Client: My target is the bacterial 3-oxoacyl-(acyl-carrier-protein) reductase FabG: MNIGSIVGLMGGVGQINYSASKAGLVGLTKSLAREYGSKGITANLVAPGFIETAMTDVLSEERKKEYLSGIPLRRFGTPEDIAGVVSFLLSPEASYVTGDVINVSGGLYM

The starting design is a 90-residue minibinder: MAKIEIDGKEYEVSDEKLESIREIFEELKEGLENGRISPKEFSELLELLEEKIREVLEIPGGRIIIIAMRDPDGNIELFVGVASPEEAEQ

Here is the predicted structure of the unmutated complex.
């Protein structure tokens, strides 16, 4: 079974997987890691926090302060913050990392 | 038209919109598998993907959750879930 056929077993819309909740996606991730780990397949979940978008650029300074007050790093994340973590998890250097949930949130989630 | 369900809510998505999202995923996946995608290129595709998903689902405050899978041969798969704002905050 290759990694592409696992997509079919998950019952999602191709590479866009439906999820009822974050807890459901965590459970799915750990199940994939357990079931396919013996084949050397890793599975990890990346949960972004508030990511900078065009919409955040138009927020008033007061609204920005409200959102940032909940973020220990005191900034919104960027797509680059997410890309770096995902790229690492998909690299050979992460081959012993599996079944994990990684919040990329500036500390918003713990 | 296809129907998808997120947190008990059904969404109708045109086949054209699903295909556009799939094309972005395939470009991202190919770049990662070949080791030829820069962090800047990855972030641009991820931003475009988020924009398309928000447009399709009409979710103003949800966030993308990514499941990243890799096999020993370097083949990869990405799955995208969307969590409601309440679940995203915990």
């Amino acid at each position: 079974m290759n990694i592409g056929s696992i997509v079919g077993l998950m019952g999602g819309v191709g590479q866009i997987n439906y999820s009822a909740s974050k807890a459901g996606l965590v459970g799915l991730t750990k199940s994939l890691a357990r079931e396919y780990g013996s084949k050397g397949i890793t599975a990890n979940l990346v949960a972004p926090g508030f990511i900078e978008t065009a919409m955040t650029d138009v927020l008033s300074e007061e609204r920005k302060k409200e959102y940032l007050s909940g973020i220990p790093l005191r900034r919104f994340g960027t797509p680059e913050d997410i890309a770096g973590v995902v790229s690492f998890l998909l690299s050979p250097e992460a081959s012993y990392v599996t079944g994990d949930v990684i919040n990329v949130s500036g500390g918003l989630y713990m | 038209m296809a129907k998808i369900e997120i947190d008990g809510k059904e969404y109708e998505v045109s086949d054209e919109k699903l295909e556009s999202i799939r094309e972005i995923f395939e470009e991202l996946k190919e770049g990662l598998e070949n080791g030829r995608i820069s962090p800047k290129e990855f972030s641009e595709l991820l931003e475009l993907l988020e924009e398309k998903i928000r447009e399709v689902l009409e979710i103003p405050g949800g966030r993308i959750i990514i499941i990243a899978m890799r096999d020993p041969d370097g083949n990869i798969e990405l799955f995208v879930g969307v969590a409601s704002p309440e679940e995203a905050e915990q």

What does the site look like?

Consultant: It is largely hydrophobic. Binder strand 3 pairs with a target strand through backbone hydrogen bonds to T42, N44 and V46. On one side, the binder meets target L25, L28 and L32; on the other, it covers the target helix from P79 to L90. All structures and binding effects here are computed estimates, untested by experiment.

Client: The first candidate combines I6V, F79M, E87D and A88D. How does it fare?

Consultant: Predicted binding is about the same, so the starting design remains the current lead. On binder strand 4, methionine at 79 keeps phenylalanine's contacts with target V7 and M10, suggesting another hydrophobic side chain can serve. Binder residue 6 moves from target Y18 to S19, while the aspartates give up hydrogen bonds to target K22 and Y109.

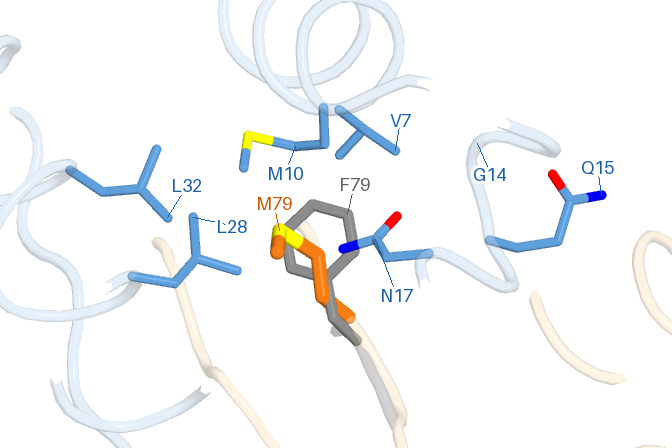
F79M near target V7 and M10, with the old side chain gray, the new one orange and target residues blue. Each close-up shows one of several predicted models, with close polar atoms joined by dashes; only those that persist from model to model count as bonds in the text.

Client: What about F42L, L46E, F79D and E89P?

Consultant: Computed binding goes down sharply, and the binder has no reliable placement. In the current lead, binder L46 rests against target I82, and binder F79 against target V7 and M10. Burying acids there is probably costly, though any of the four replacements could contribute.

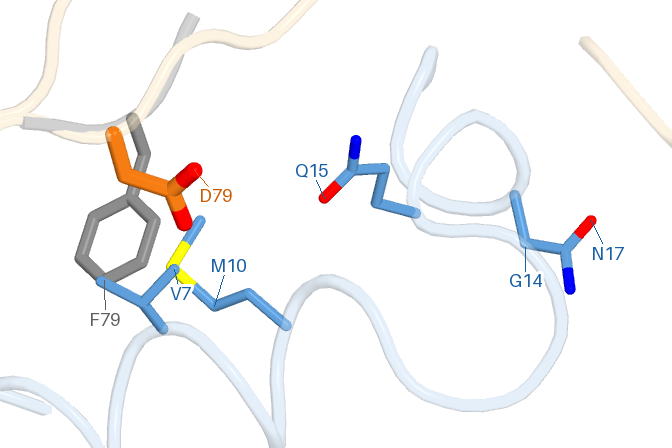
F79D beside target V7, M10 and Q15.

Client: Does D7N, in a binder loop, matter?

Consultant: It scores level with the current lead. Aspartate only grazes target S19 and A20; neutral asparagine settles against target A20, with no evident benefit.

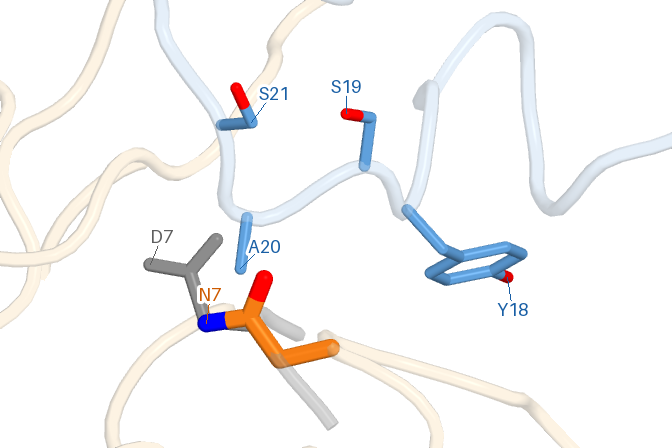
D7N with target S19 and A20.

Client: And A88I, in helix 3?

Consultant: Computed binding holds steady, so it is not adopted. A backbone hydrogen bond to target Y109 gives way to packing against that tyrosine, apparently an even trade.

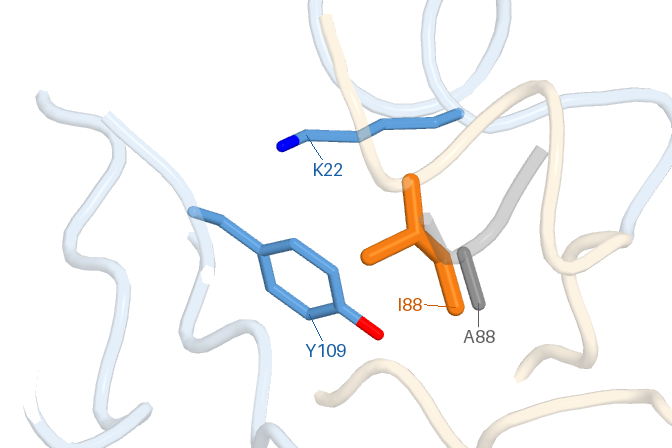
A88I near target K22 and Y109.

Client: What does E26Q do?

Consultant: Predicted binding is essentially unchanged. Neither side chain at this helix 1 position keeps contact with the target, which may be why removing the charge matters little.

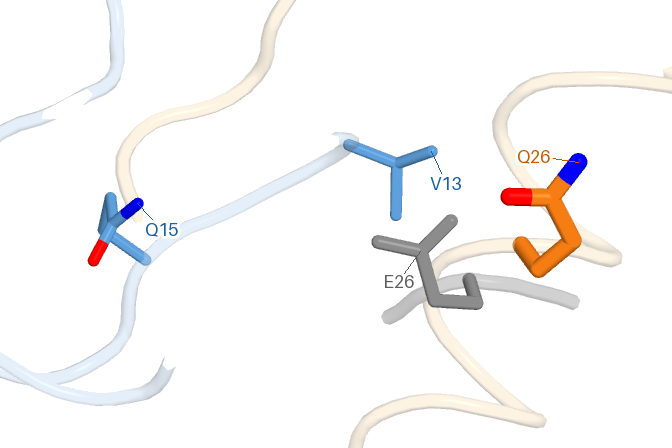
E26Q with target V13 and Q15 in view.

Client: How about E77I, on strand 4?

Consultant: This candidate scores below the current lead. Glutamate lies against target I3, V7 and Q15 and hydrogen-bonds to that glutamine. Isoleucine cannot make that bond and meets target M10 instead. The binder shifts, and its I21, F25 and M69 lose contact with target I16, Q15 and I6, respectively. The glutamate may help position this edge of the interface.

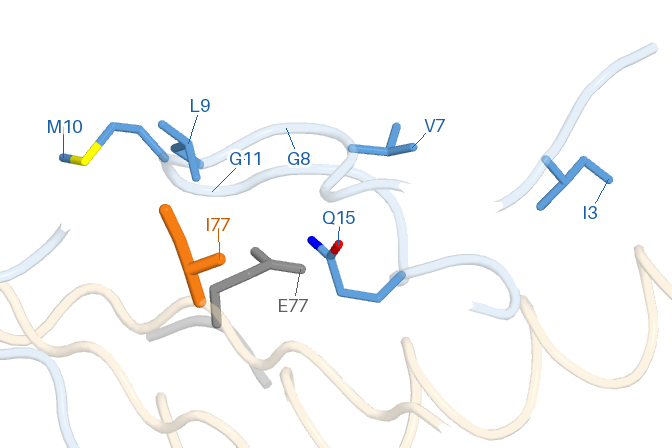
E77I among target I3, V7, M10 and Q15.

Client: Suppose E47D, A68Q, P72D and F79S come together?

Consultant: Predicted binding is much weaker, with no dependable arrangement of the complex. Binder A68 ordinarily pairs with target N44 and sits against target L90, where glutamine may be too large or polar. Serine could also strip away hydrophobic contact with target V7 and M10. Binder P72 originally meets target G40, and binder E47 skims target P79, but the individual effects cannot be separated.

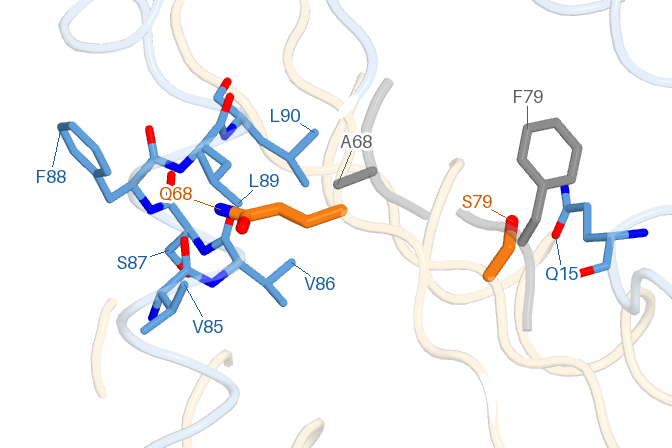
A68Q and F79S, overlaid on the earlier design's pose, with target Q15, V86 and L90.

Client: What happens with F79V alone?

Consultant: It scores about even with the current lead, which stays. The smaller valine only brushes target V7, M10 and N17, so the ring's fuller contact seems dispensable. Elsewhere, binder R63 switches a hydrogen bond from target Y109 to the backbone of target G49.

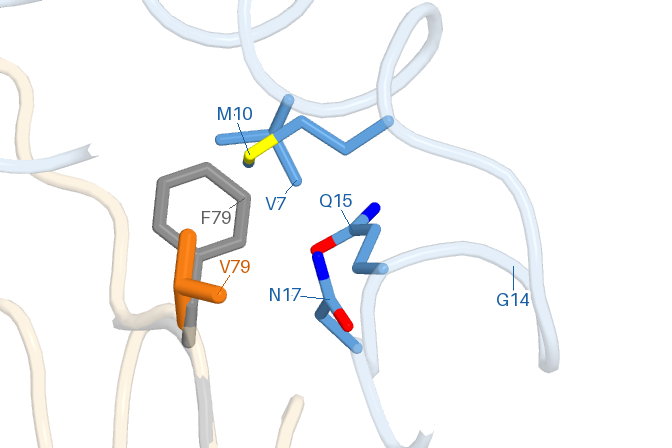
F79V near target V7, M10 and N17.

Client: And its neighbor, L78Q?

Consultant: Computed binding goes down steeply, and no convincing bound position emerges. Leucine only lightly touches target Q15, V86 and L90, so direct contacts explain little. A polar amide may disturb the hydrophobic packing that supports the binder's sheet.

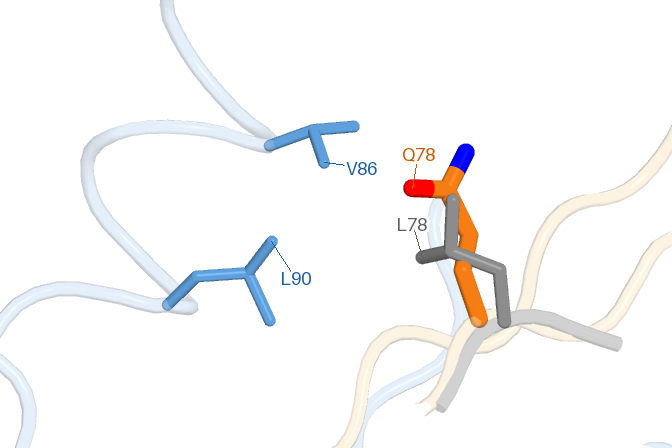
L78Q with target V86 and L90.

Client: What comes of F42L, S43A, A83L and A88I?

Consultant: Predicted binding is stronger, and this becomes the current lead. In binder helix 2, residue 42 keeps target A83 and trades target V86 for S87. Alanine at 43 stays against target P79 and E80 without serine's hydrogen bond. On strand 4, leucine at 83 reaches target K22, where alanine had no lasting contact, and binder I88 retains the backbone bond to target Y109. Added nonpolar packing may help, but no single replacement earns the credit; A88I alone is neutral.

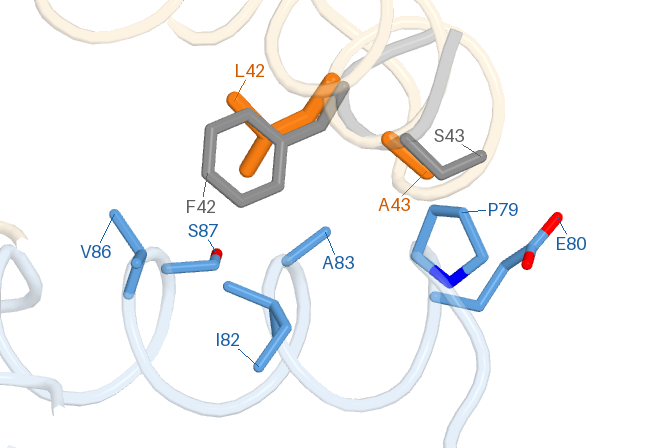
S43A and F42L beside target P79, E80, A83 and S87.

Client: From there, what about E5T, R63Y, M69S and N75W?

Consultant: The candidate scores far below the current lead and cannot be placed with confidence. Binder M69, on strand 3, nestles among target I3, I6, L32 and A43, a hydrophobic patch that serine probably fills poorly. Tyrosine may also disrupt binder R63's hydrogen bond to the target I51 backbone. Binder E5 and N75 have only marginal contacts, though their replacements may share the blame.

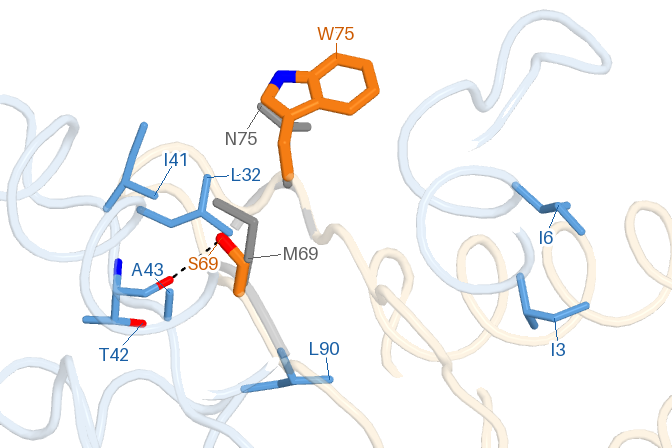
M69S and N75W among target I3, I6, L32 and A43.

Client: How do E5R, D7A, L42F and I67L compare?

Consultant: Computed binding goes down. On strand 3, leucine at 67 keeps target L28 and adds target T29, A43 and N44, so more contacts need not mean a better design. Phenylalanine at 42 returns from target S87 to V86, and binder L32 loses target L90. Binder positions 5 and 7 remain peripheral. The cause is not isolated.

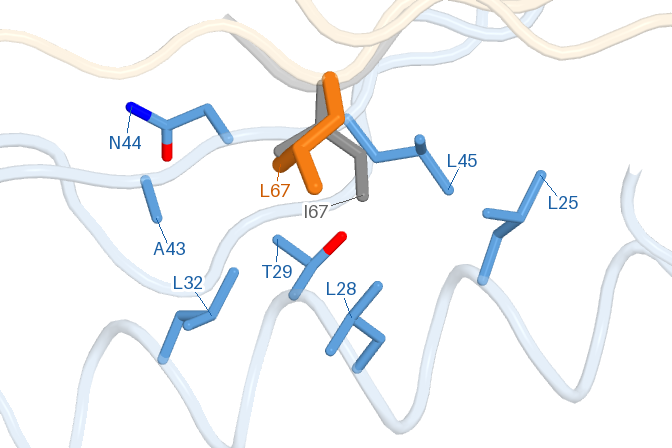
I67L with target L28, T29, A43 and N44.

Client: What does A43K do in helix 2?

Consultant: Predicted binding is far weaker. Lysine keeps alanine's contacts with target P79 and E80 and even forms a salt bridge with the glutamate, so the contacts do not explain the loss. Perhaps a long, charged side chain is costly to accommodate where alanine or serine fits.

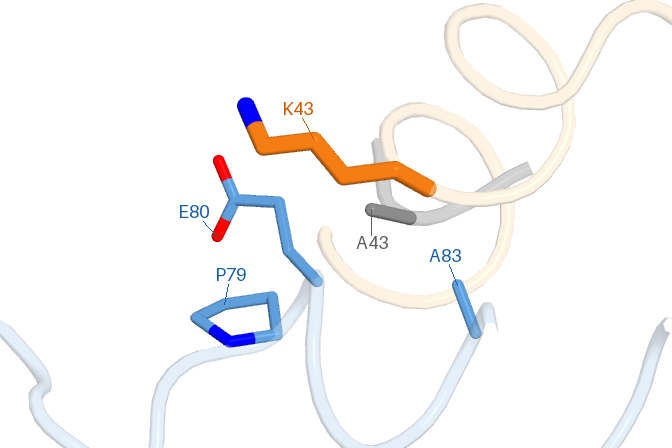
A43K beside target P79, E80 and A83.

Client: And Q90M, at the binder's C-terminus?

Consultant: Computed binding hardly moves, so glutamine stays. Neither residue engages the target consistently. The binder shifts, bringing its R22 against target V13 and its I67 against target L45, without a net gain.

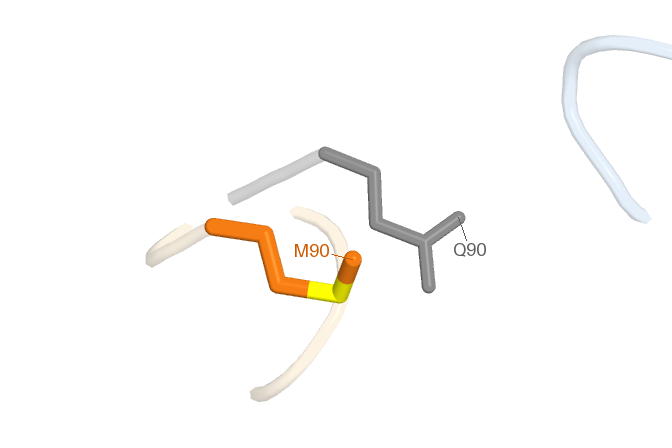
Q90M, with no target residue near enough to draw.

Client: How does P39R, in helix 2, turn out?

Consultant: It scores above the current lead and is carried forward. Proline just grazes target A83, whereas arginine lies against target E80 and G84. Its reach, and its positive charge near an acidic residue, plausibly suit this spot, although no salt bridge is evident. Binder F79 also gains contact with target Q15.

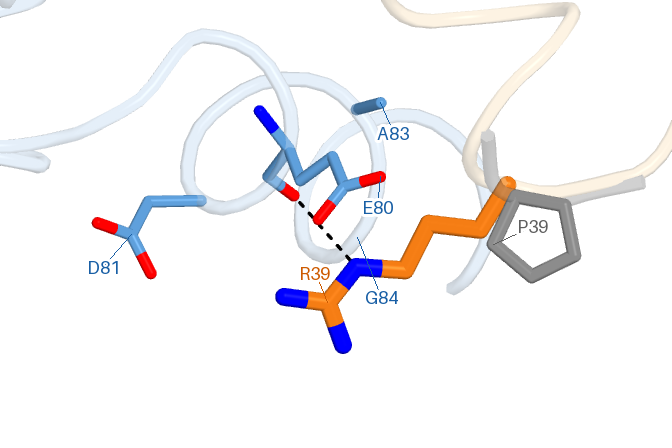
P39R near target E80, A83 and G84.

Client: What about R63N, on strand 3?

Consultant: Computed binding goes up, making this the current lead. Just before the replacement, arginine rests only on target I51. Asparagine contacts target P48 and I51 and hydrogen-bonds to the latter's backbone. The binder shifts: its L83 gains target P48 and its I88 gains target G49, while its F79 leaves target Q15. A shorter, neutral side chain may let this region settle against the target loop.

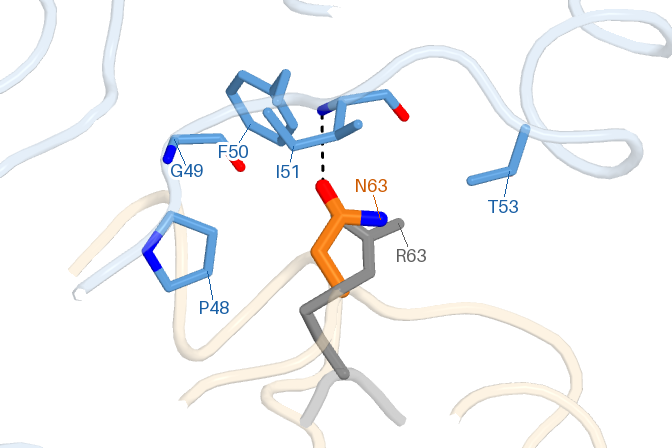
R63N with target P48, G49 and I51.

Client: How does D7N behave in this background?

Consultant: Again, predicted binding is about the same, and the replacement is not kept. Aspartate skims target S19 and A20, and asparagine adds only a light touch on target Y18. Binder I6 also meets that tyrosine, to no apparent advantage.

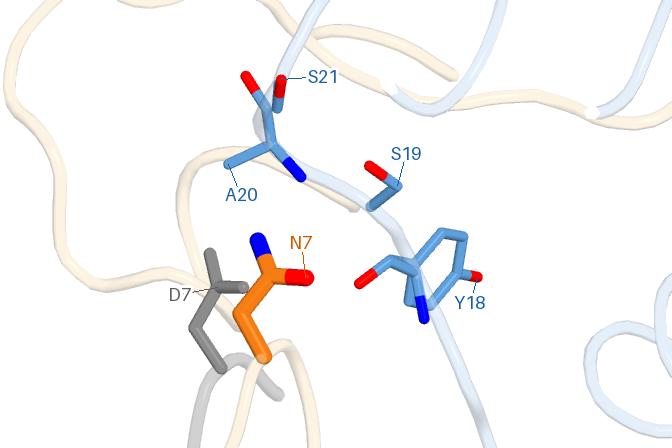
D7N beside target Y18, S19 and A20.

Client: And A43M, I53N, A68V and L78I together?

Consultant: That candidate scores far below the current lead. Methionine at 43 keeps target E80 but trades target P79 for A83. Valine at 68 preserves the strand pairing and contact with target L90, residue 78 still grazes that leucine, and residue 53 stays off the interface. The binder shifts, its L32 loses target L90, and its N63 loses target P48 and the bond to target I51. Added bulk at 43 or 68 could be responsible, or I53N could unsettle the binder's fold.

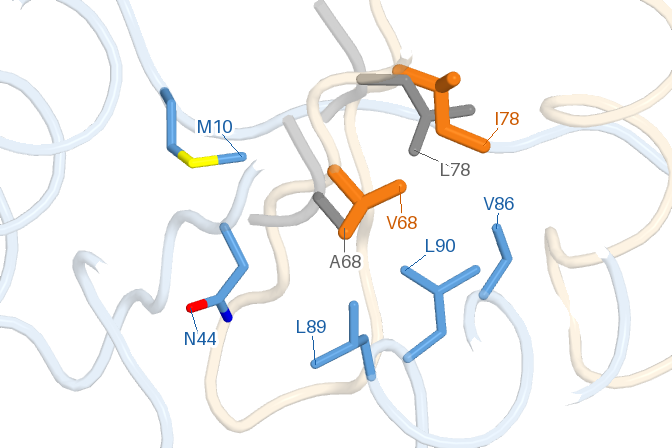
A68V and L78I near target N44, V86 and L90.

Client: Which design is best overall?

Consultant: The one carrying P39R, F42L, S43A, R63N, A83L and A88I. Its predicted binding is far stronger than the starting design's, and its interface is modeled with confidence.

Its sequence is: MAKIEIDGKEYEVSDEKLESIREIFEELKEGLENGRISRKELAELLELLEEKIREVLEIPGGNIIIIAMRDPDGNIELFVGVLSPEEIEQ

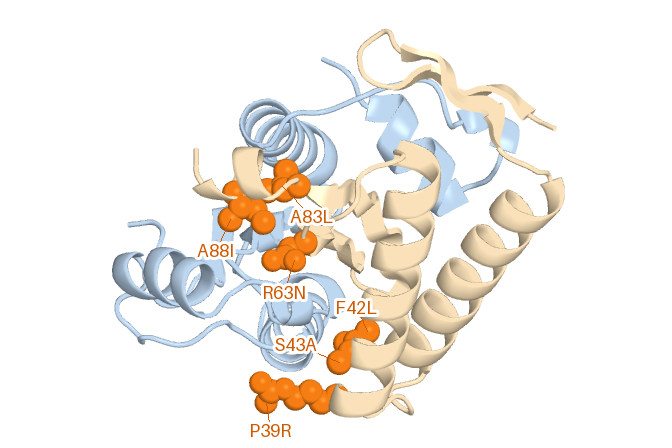
The whole final complex, with the target pale blue, the binder pale orange and side chains that differ from the start as orange spheres.

Client: So what does this target want from a binder?

Consultant: The predictions favor a paired strand flanked by hydrophobic side chains. Binder I66, A68 and R70 make the backbone bonds to target V46, N44 and T42. Binder I65, I67 and M69 cover target L25, L28 and L32, while binder L32, A68, R70 and I76 surround target L90.

Around that core, single replacements support arginine at binder position 39, a short neutral amide at 63 and a small residue at 43. Leucines at 42 and 83 and isoleucine at 88 are favored only as part of a group. Position 79 tolerates phenylalanine, methionine or valine in the starting background.

The predictions argue against lysine at binder position 43, isoleucine in place of E77 and glutamine in place of L78. Less certainly, because those replacements come in combinations, they also discourage polar or charged side chains at 46, 68, 69 and 79.